Biochemist: The target is the cyanobacterial sugar-non-specific nuclease inhibitor NuiA-like protein, or possibly one domain of it: MELQPEHYELAIALSAIEGAMAGLWYPSESDALVSLVIYADPLPDTEALAHKLGAGEEHLEIRPAETFFRPVLNNPYWASEQGGHLAQKFANLRDVLETHLEDIHSIRVGVVNVTVYLLGRHSSGCFLGACTHVVET

The starting design is a 92-residue minibinder: RWRRRRRRRAERRLRRREEAARERQKAFIITDDGEPFPVPSYLLSKFLAYVLAEAAPSSSSSPSSSPLESISASEFLRRFREWLRERGLPPQ

How does it sit?

Structural biologist: Its strand pairs with the target's around L36 and I38. Helix 1 reaches target W25, D31 and E81, while helices 2 and 3 cover the target helix bearing A11 and L14. All structures and binding effects here are a prediction model's educated guesses, not measurements.

Biochemist: What do the binder swaps Q25N, K26E, F28L and S74A do?

Structural biologist: They are predicted to weaken binding. Q25 hydrogen-bonds to the target backbone at M21, G23 and V34, which the shorter asparagine probably cannot reach. Position 26 loses its strand pairing, and alanine at 74 gives up hydrogen bonds to target A40 and D41.

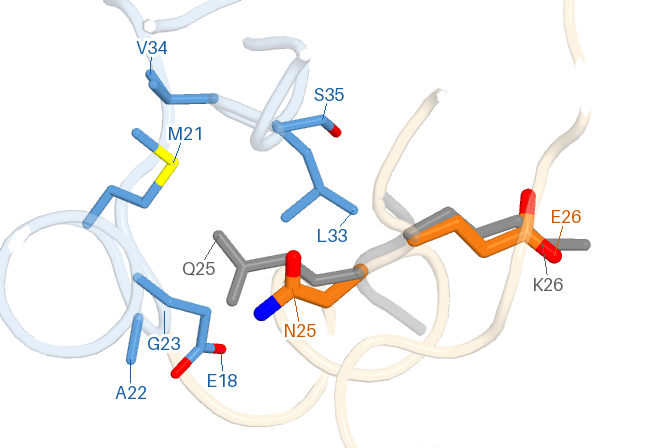
Q25N and K26E near target M21, G23, V34 and S35, with old side chains gray, new ones orange and target residues blue. Here and below, any dashes link polar atoms that lie close in one sampled model; some don't hold up in repeat predictions, and the text doesn't count them.

Biochemist: And Q25P, V51Y, L68R and S74T?

Structural biologist: This mutant scores far below the start. Proline cannot supply glutamine's hydrogen bonds, tyrosine at 51 leaves target A11, and the binder moves. T74 still bonds to target D41.

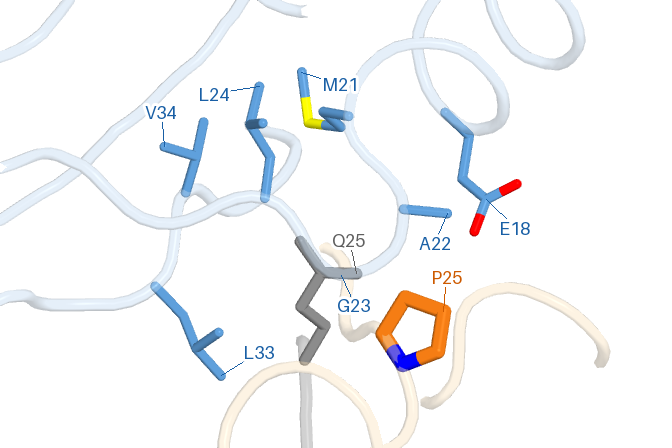
Q25P with target M21, G23 and V34.

Biochemist: What about L14S, L48H, L68Y and F76N?

Structural biologist: It is a much poorer predicted binder, and sits differently. F76 lies against target H7, L10, A11 and L14; asparagine keeps only L10. Histidine at 48 loses target S15. Polar groups probably suit this largely nonpolar face badly.

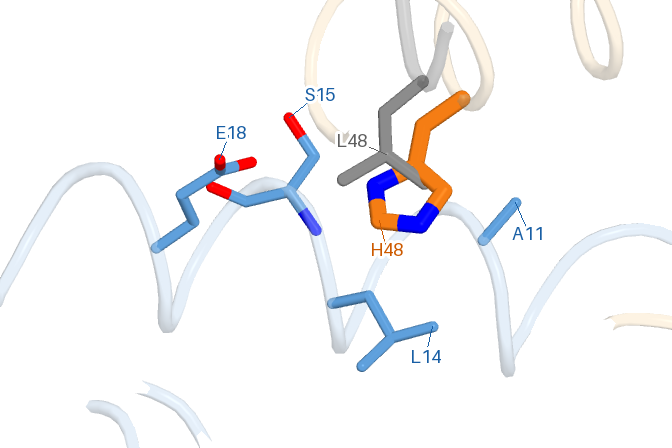
L48H with target A11, L14 and S15.

Biochemist: R79L with E82R?

Structural biologist: The pair is predicted to be harmless, with no gain. Position 79, in helix 3, trades target L3 for H7, and R82 only grazes target M1. Both seem peripheral.

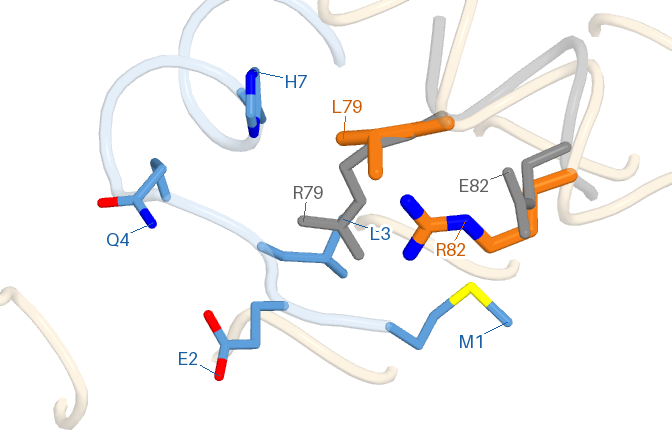
R79L and E82R near target M1, L3 and H7.

Biochemist: L14I with I71M?

Structural biologist: These are predicted to strengthen binding, so this becomes the working design. In helix 1, isoleucine settles against target G84, which leucine only brushed; its branched shape may fit better there. M71 lightly touches target H7 and L10, and binder E69 gains a backbone hydrogen bond to that histidine. Either swap could be responsible.

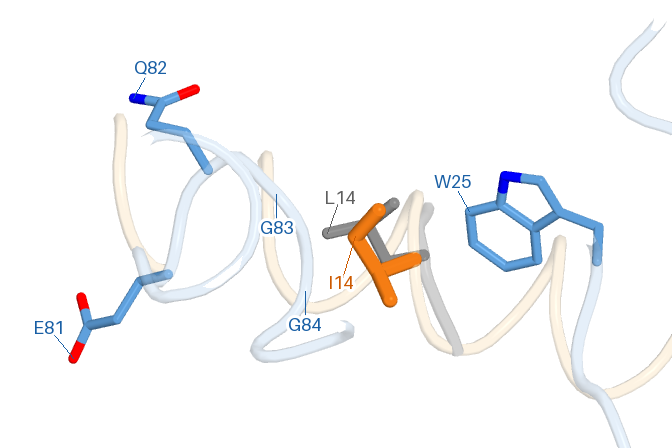
L14I with target W25, G83 and G84.

Biochemist: E11R, L44E, L48V and L52I?

Structural biologist: The mutant scores far below the working design. It has no reliable placement, so new contacts cannot be read. The leucines at 48 and 52 cover target A11, and beta-branched replacements may fit helix 2 poorly, but that is conjecture.

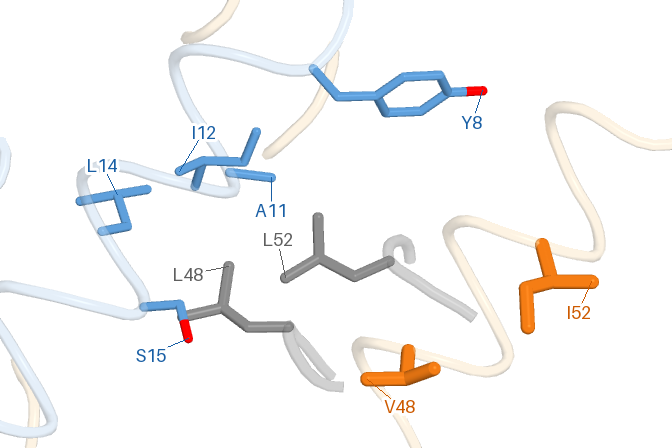
L52I and L48V, laid onto the earlier design's pose, near target A11, I12 and L14.

Biochemist: K26T, F28I, T31Y and S70R?

Structural biologist: Expect a much weaker binder. Positions 26 and 28 lose their backbone bonds to the target strand, the binder shifts, and its R7 loses a salt bridge to target E81. No single swap can be blamed.

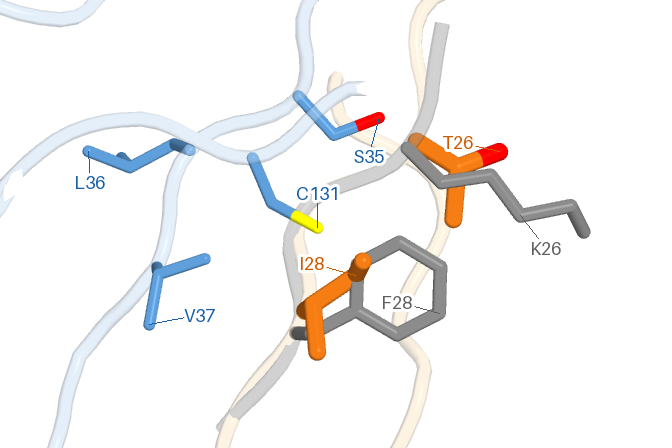
F28I and K26T beside target S35, L36 and V37.

Biochemist: I14V with K26H?

Structural biologist: Together they are predicted to be harmful. Valine still meets target G84, and histidine keeps the backbone bond to target S35 but loses the pairing with L36. Binder Q25 also loses its bond to target L24, so the strand's entrance may loosen.

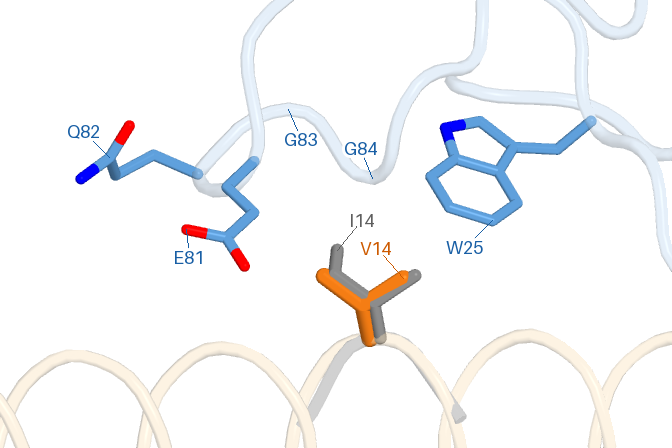
I14V with target W25, G83 and G84.

Biochemist: I29L with L48Q?

Structural biologist: Predicted binding weakens sharply. Leucine at 29 gains contact with target I38, but glutamine at 48 loses target A11. A polar amide on that nonpolar patch is the likelier cause, consistent with the other replacements of L48.

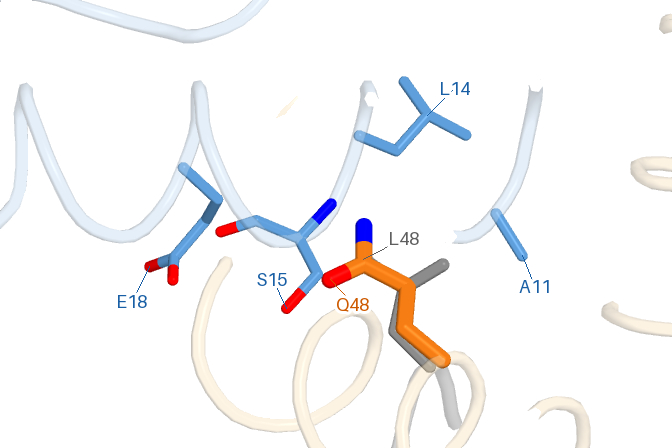
L48Q with target A11, L14 and S15.

Biochemist: I14V, R22E, L52T and S70I?

Structural biologist: That is a poorer predicted binder. R22 forms a salt bridge with target E18 and rests on A22; glutamate does neither and may be repelled. Threonine at 52 hardly reaches target A11, while V14 moves to target W25 and G83.

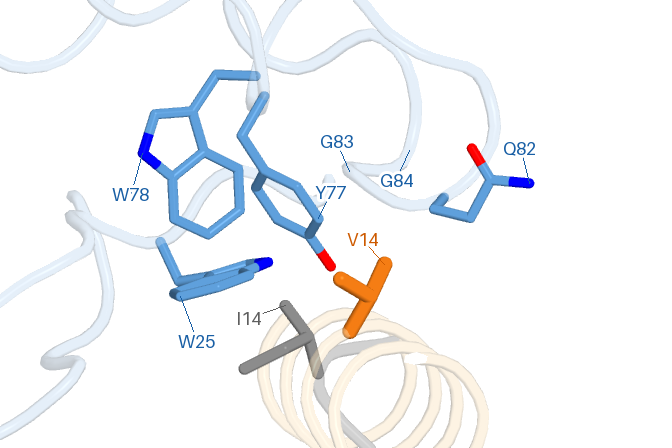
I14V, with the old binder laid onto the new pose, near target W25, G83 and G84.

Biochemist: E11K with L77F?

Structural biologist: It scores level with the working design. Lysine turns a like-charge encounter with target E81 into a salt bridge, and phenylalanine trades target A40 for L14 and I38. Lost backbone bonds from binder K26 and E69 may offset those gains.

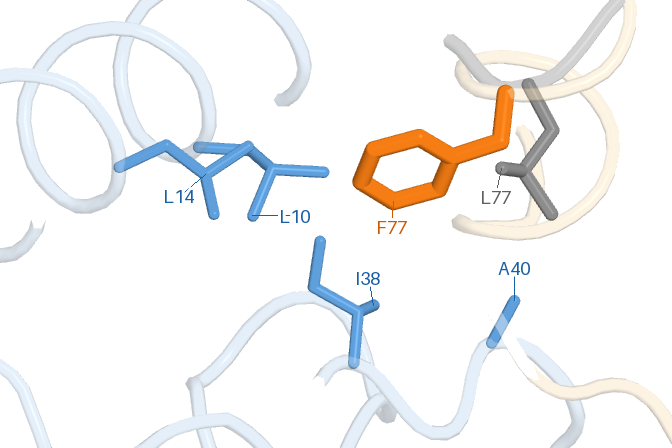
L77F with target L14, I38 and A40.

Biochemist: F28I with A73L?

Structural biologist: Predicted binding is essentially unchanged. Isoleucine keeps the pairing with target L36 and I38, which uses backbone atoms, so F28I alone is unlikely to explain the earlier unpairing. Leucine at 73 adds target I38 to its contacts without evident benefit.

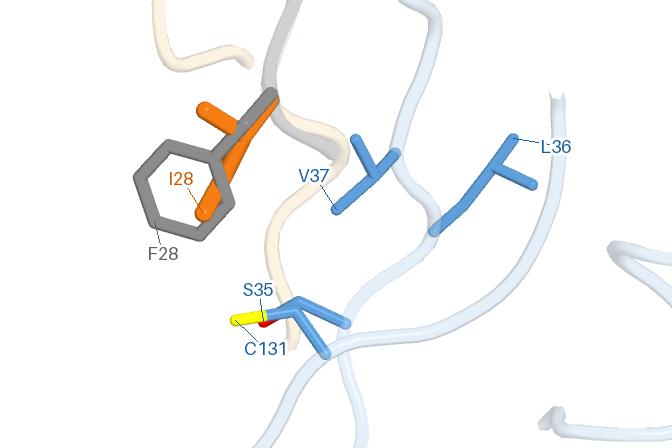
F28I beside target S35, L36 and V37.

Biochemist: R22M, A27L, V51T and A55P?

Structural biologist: These are predicted to be very harmful. Methionine forfeits the salt bridge to target E18. Proline at 55 loses target Y8 and may distort helix 2, although L27 and T51 keep their neighbours.

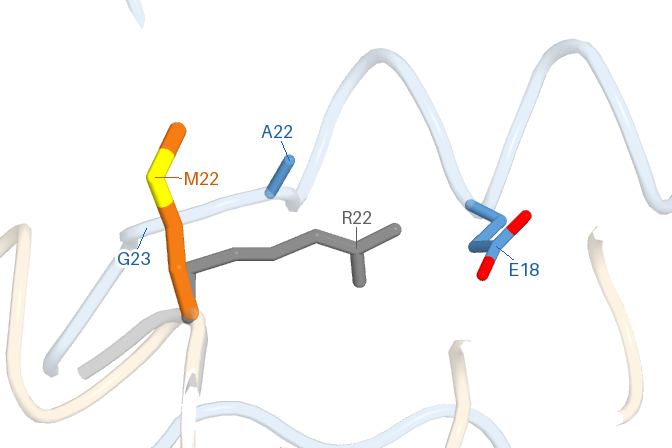
R22M with target E18, A22 and G23.

Biochemist: K26T, S45R, S72T and S74R?

Structural biologist: This is expected to be a stronger binder, and becomes the working design. Arginine at 45, in helix 2, forms a salt bridge with target E18; arginine at 74, in helix 3, forms one with target D41. Long, positive side chains plausibly reach acids the serines scarcely engage, though neither swap is isolated. T26 keeps the backbone bond to target S35, and T72 remains marginal.

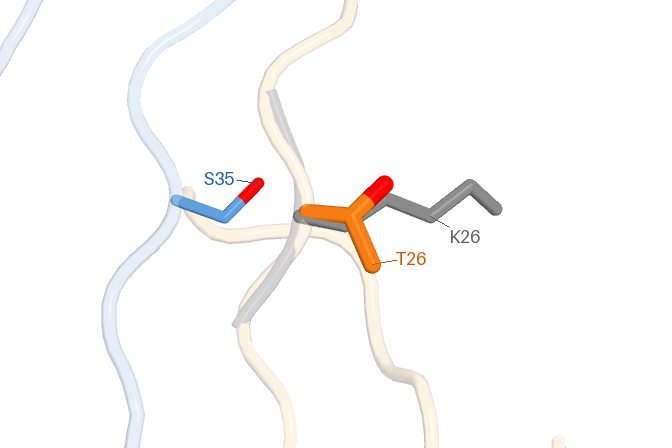
K26T beside target S35.

Biochemist: A27V with I30P?

Structural biologist: The mutant scores below the new working design. I30 pairs with the target backbone at I38 and A40, and proline, lacking an amide hydrogen, loses that pairing. This probably outweighs valine's added contact with target I38.

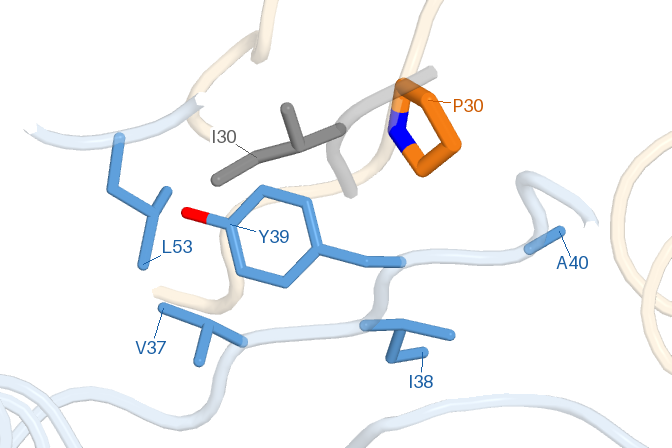
I30P with target I38, Y39 and A40.

Biochemist: E11M, S41H, L44M and S65A?

Structural biologist: They are predicted to be harmless, but no help. Histidine at 41 hydrogen-bonds to target E18 and the L36 backbone, M44 rests against that leucine, and M11 removes the like charge near target E81. The contacts do not explain the lack of gain.

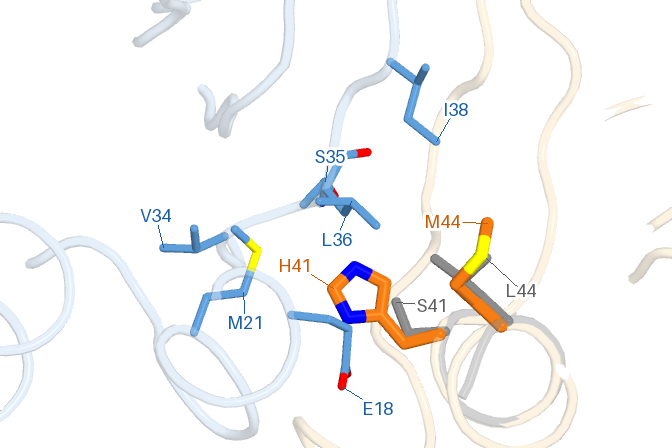
S41H and L44M with target E18, M21 and L36.

Biochemist: R22F, A27E, L44N and M71S?

Structural biologist: The result is a far poorer predicted binder, displaced on the target. Positions 22 and 71 lose contact, while glutamate at 27 and asparagine at 44 replace nonpolar groups beside target L36, which probably favors greasy neighbours.

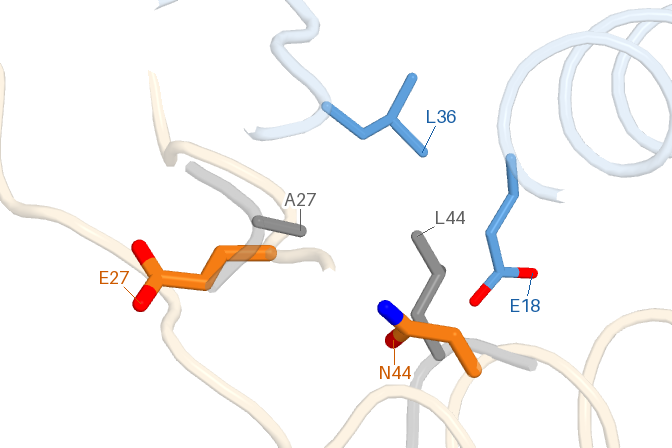
A27E and L44N near target E18 and L36.

Biochemist: F28I with L68F?

Structural biologist: It scores about the same as the working design. Isoleucine loses contact with target S35 and C131 but preserves the strand pairing, again suggesting the ring is dispensable. F68, in a loop, picks up target Y8.

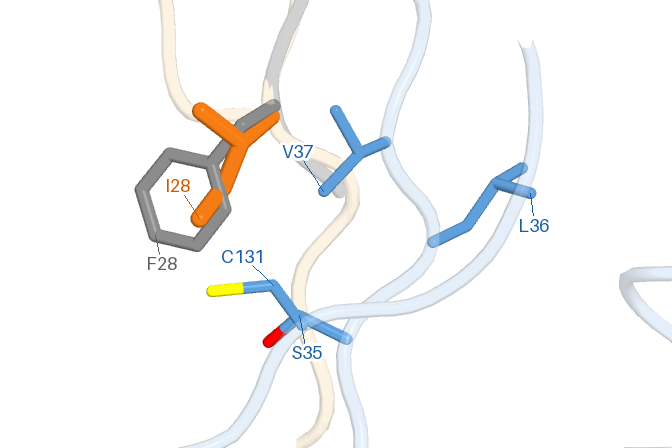
F28I with target S35, L36 and C131.

Biochemist: R7E, E18D, R45K and A55Q?

Structural biologist: These are predicted to weaken binding. Binder positions 7, 18 and 45 lose their salt bridges to target E81, K89 and E18, respectively. Charge reversal and shorter reach are plausible causes. Q55 still meets target Y8.

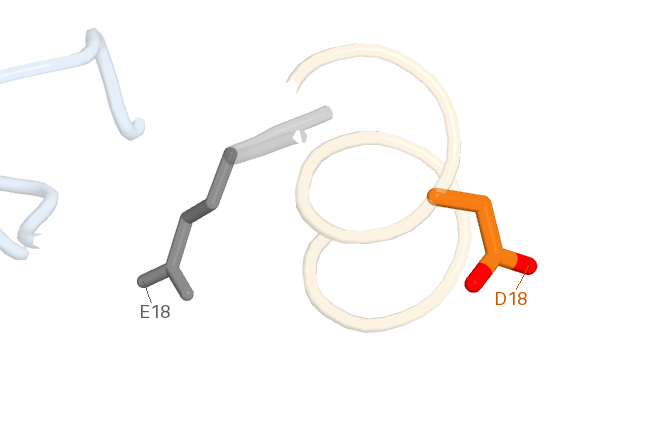
Binder E18D, with the old binder laid onto the new pose and no target residue close enough to draw.

Biochemist: Which design comes out best, and what does this target want?

Structural biologist: The best predicted binder carries L14I, K26T, S45R, I71M, S72T and S74R: RWRRRRRRRAERRIRRREEAARERQTAFIITDDGEPFPVPSYLLRKFLAYVLAEAAPSSSSSPSSSPLESMTAREFLRRFREWLRERGLPPQ

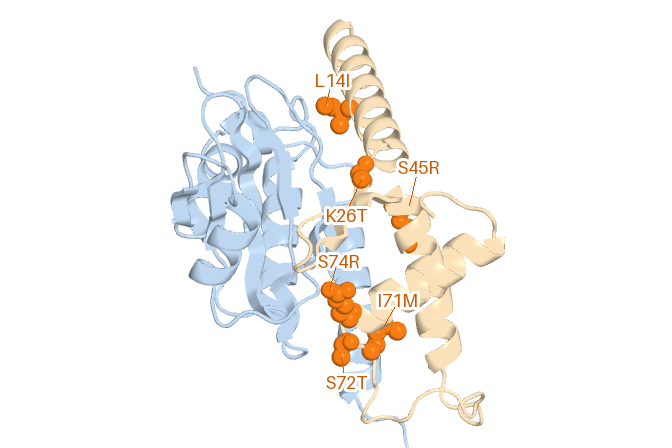
The final complex, with the target pale blue, the binder pale orange and side chains that differ from the start as orange spheres.

Structural biologist: The predictions favor an intact binder strand pairing with target I38 and A40 through positions 28 and 30, preceded by a glutamine at 25 that bonds to the target backbone. They favor nonpolar side chains at binder 27, 48, 52 and 76, covering target L36, L10, A11 and L14, and isoleucine at 14 against target G84. Around these, they favor arginines at binder 7, 17, 45 and 74 facing target E81, D31, E18 and D41, with binder E18 meeting target K89. Position 28 tolerates isoleucine, and 11 and 79 appear flexible.

They disfavor proline at binder 25, 30 or 55, polar groups on the nonpolar patches, and replacing R7 or R22. Since the swaps come in groups, each preference is an inference, and extra contacts alone do not guarantee better predicted binding.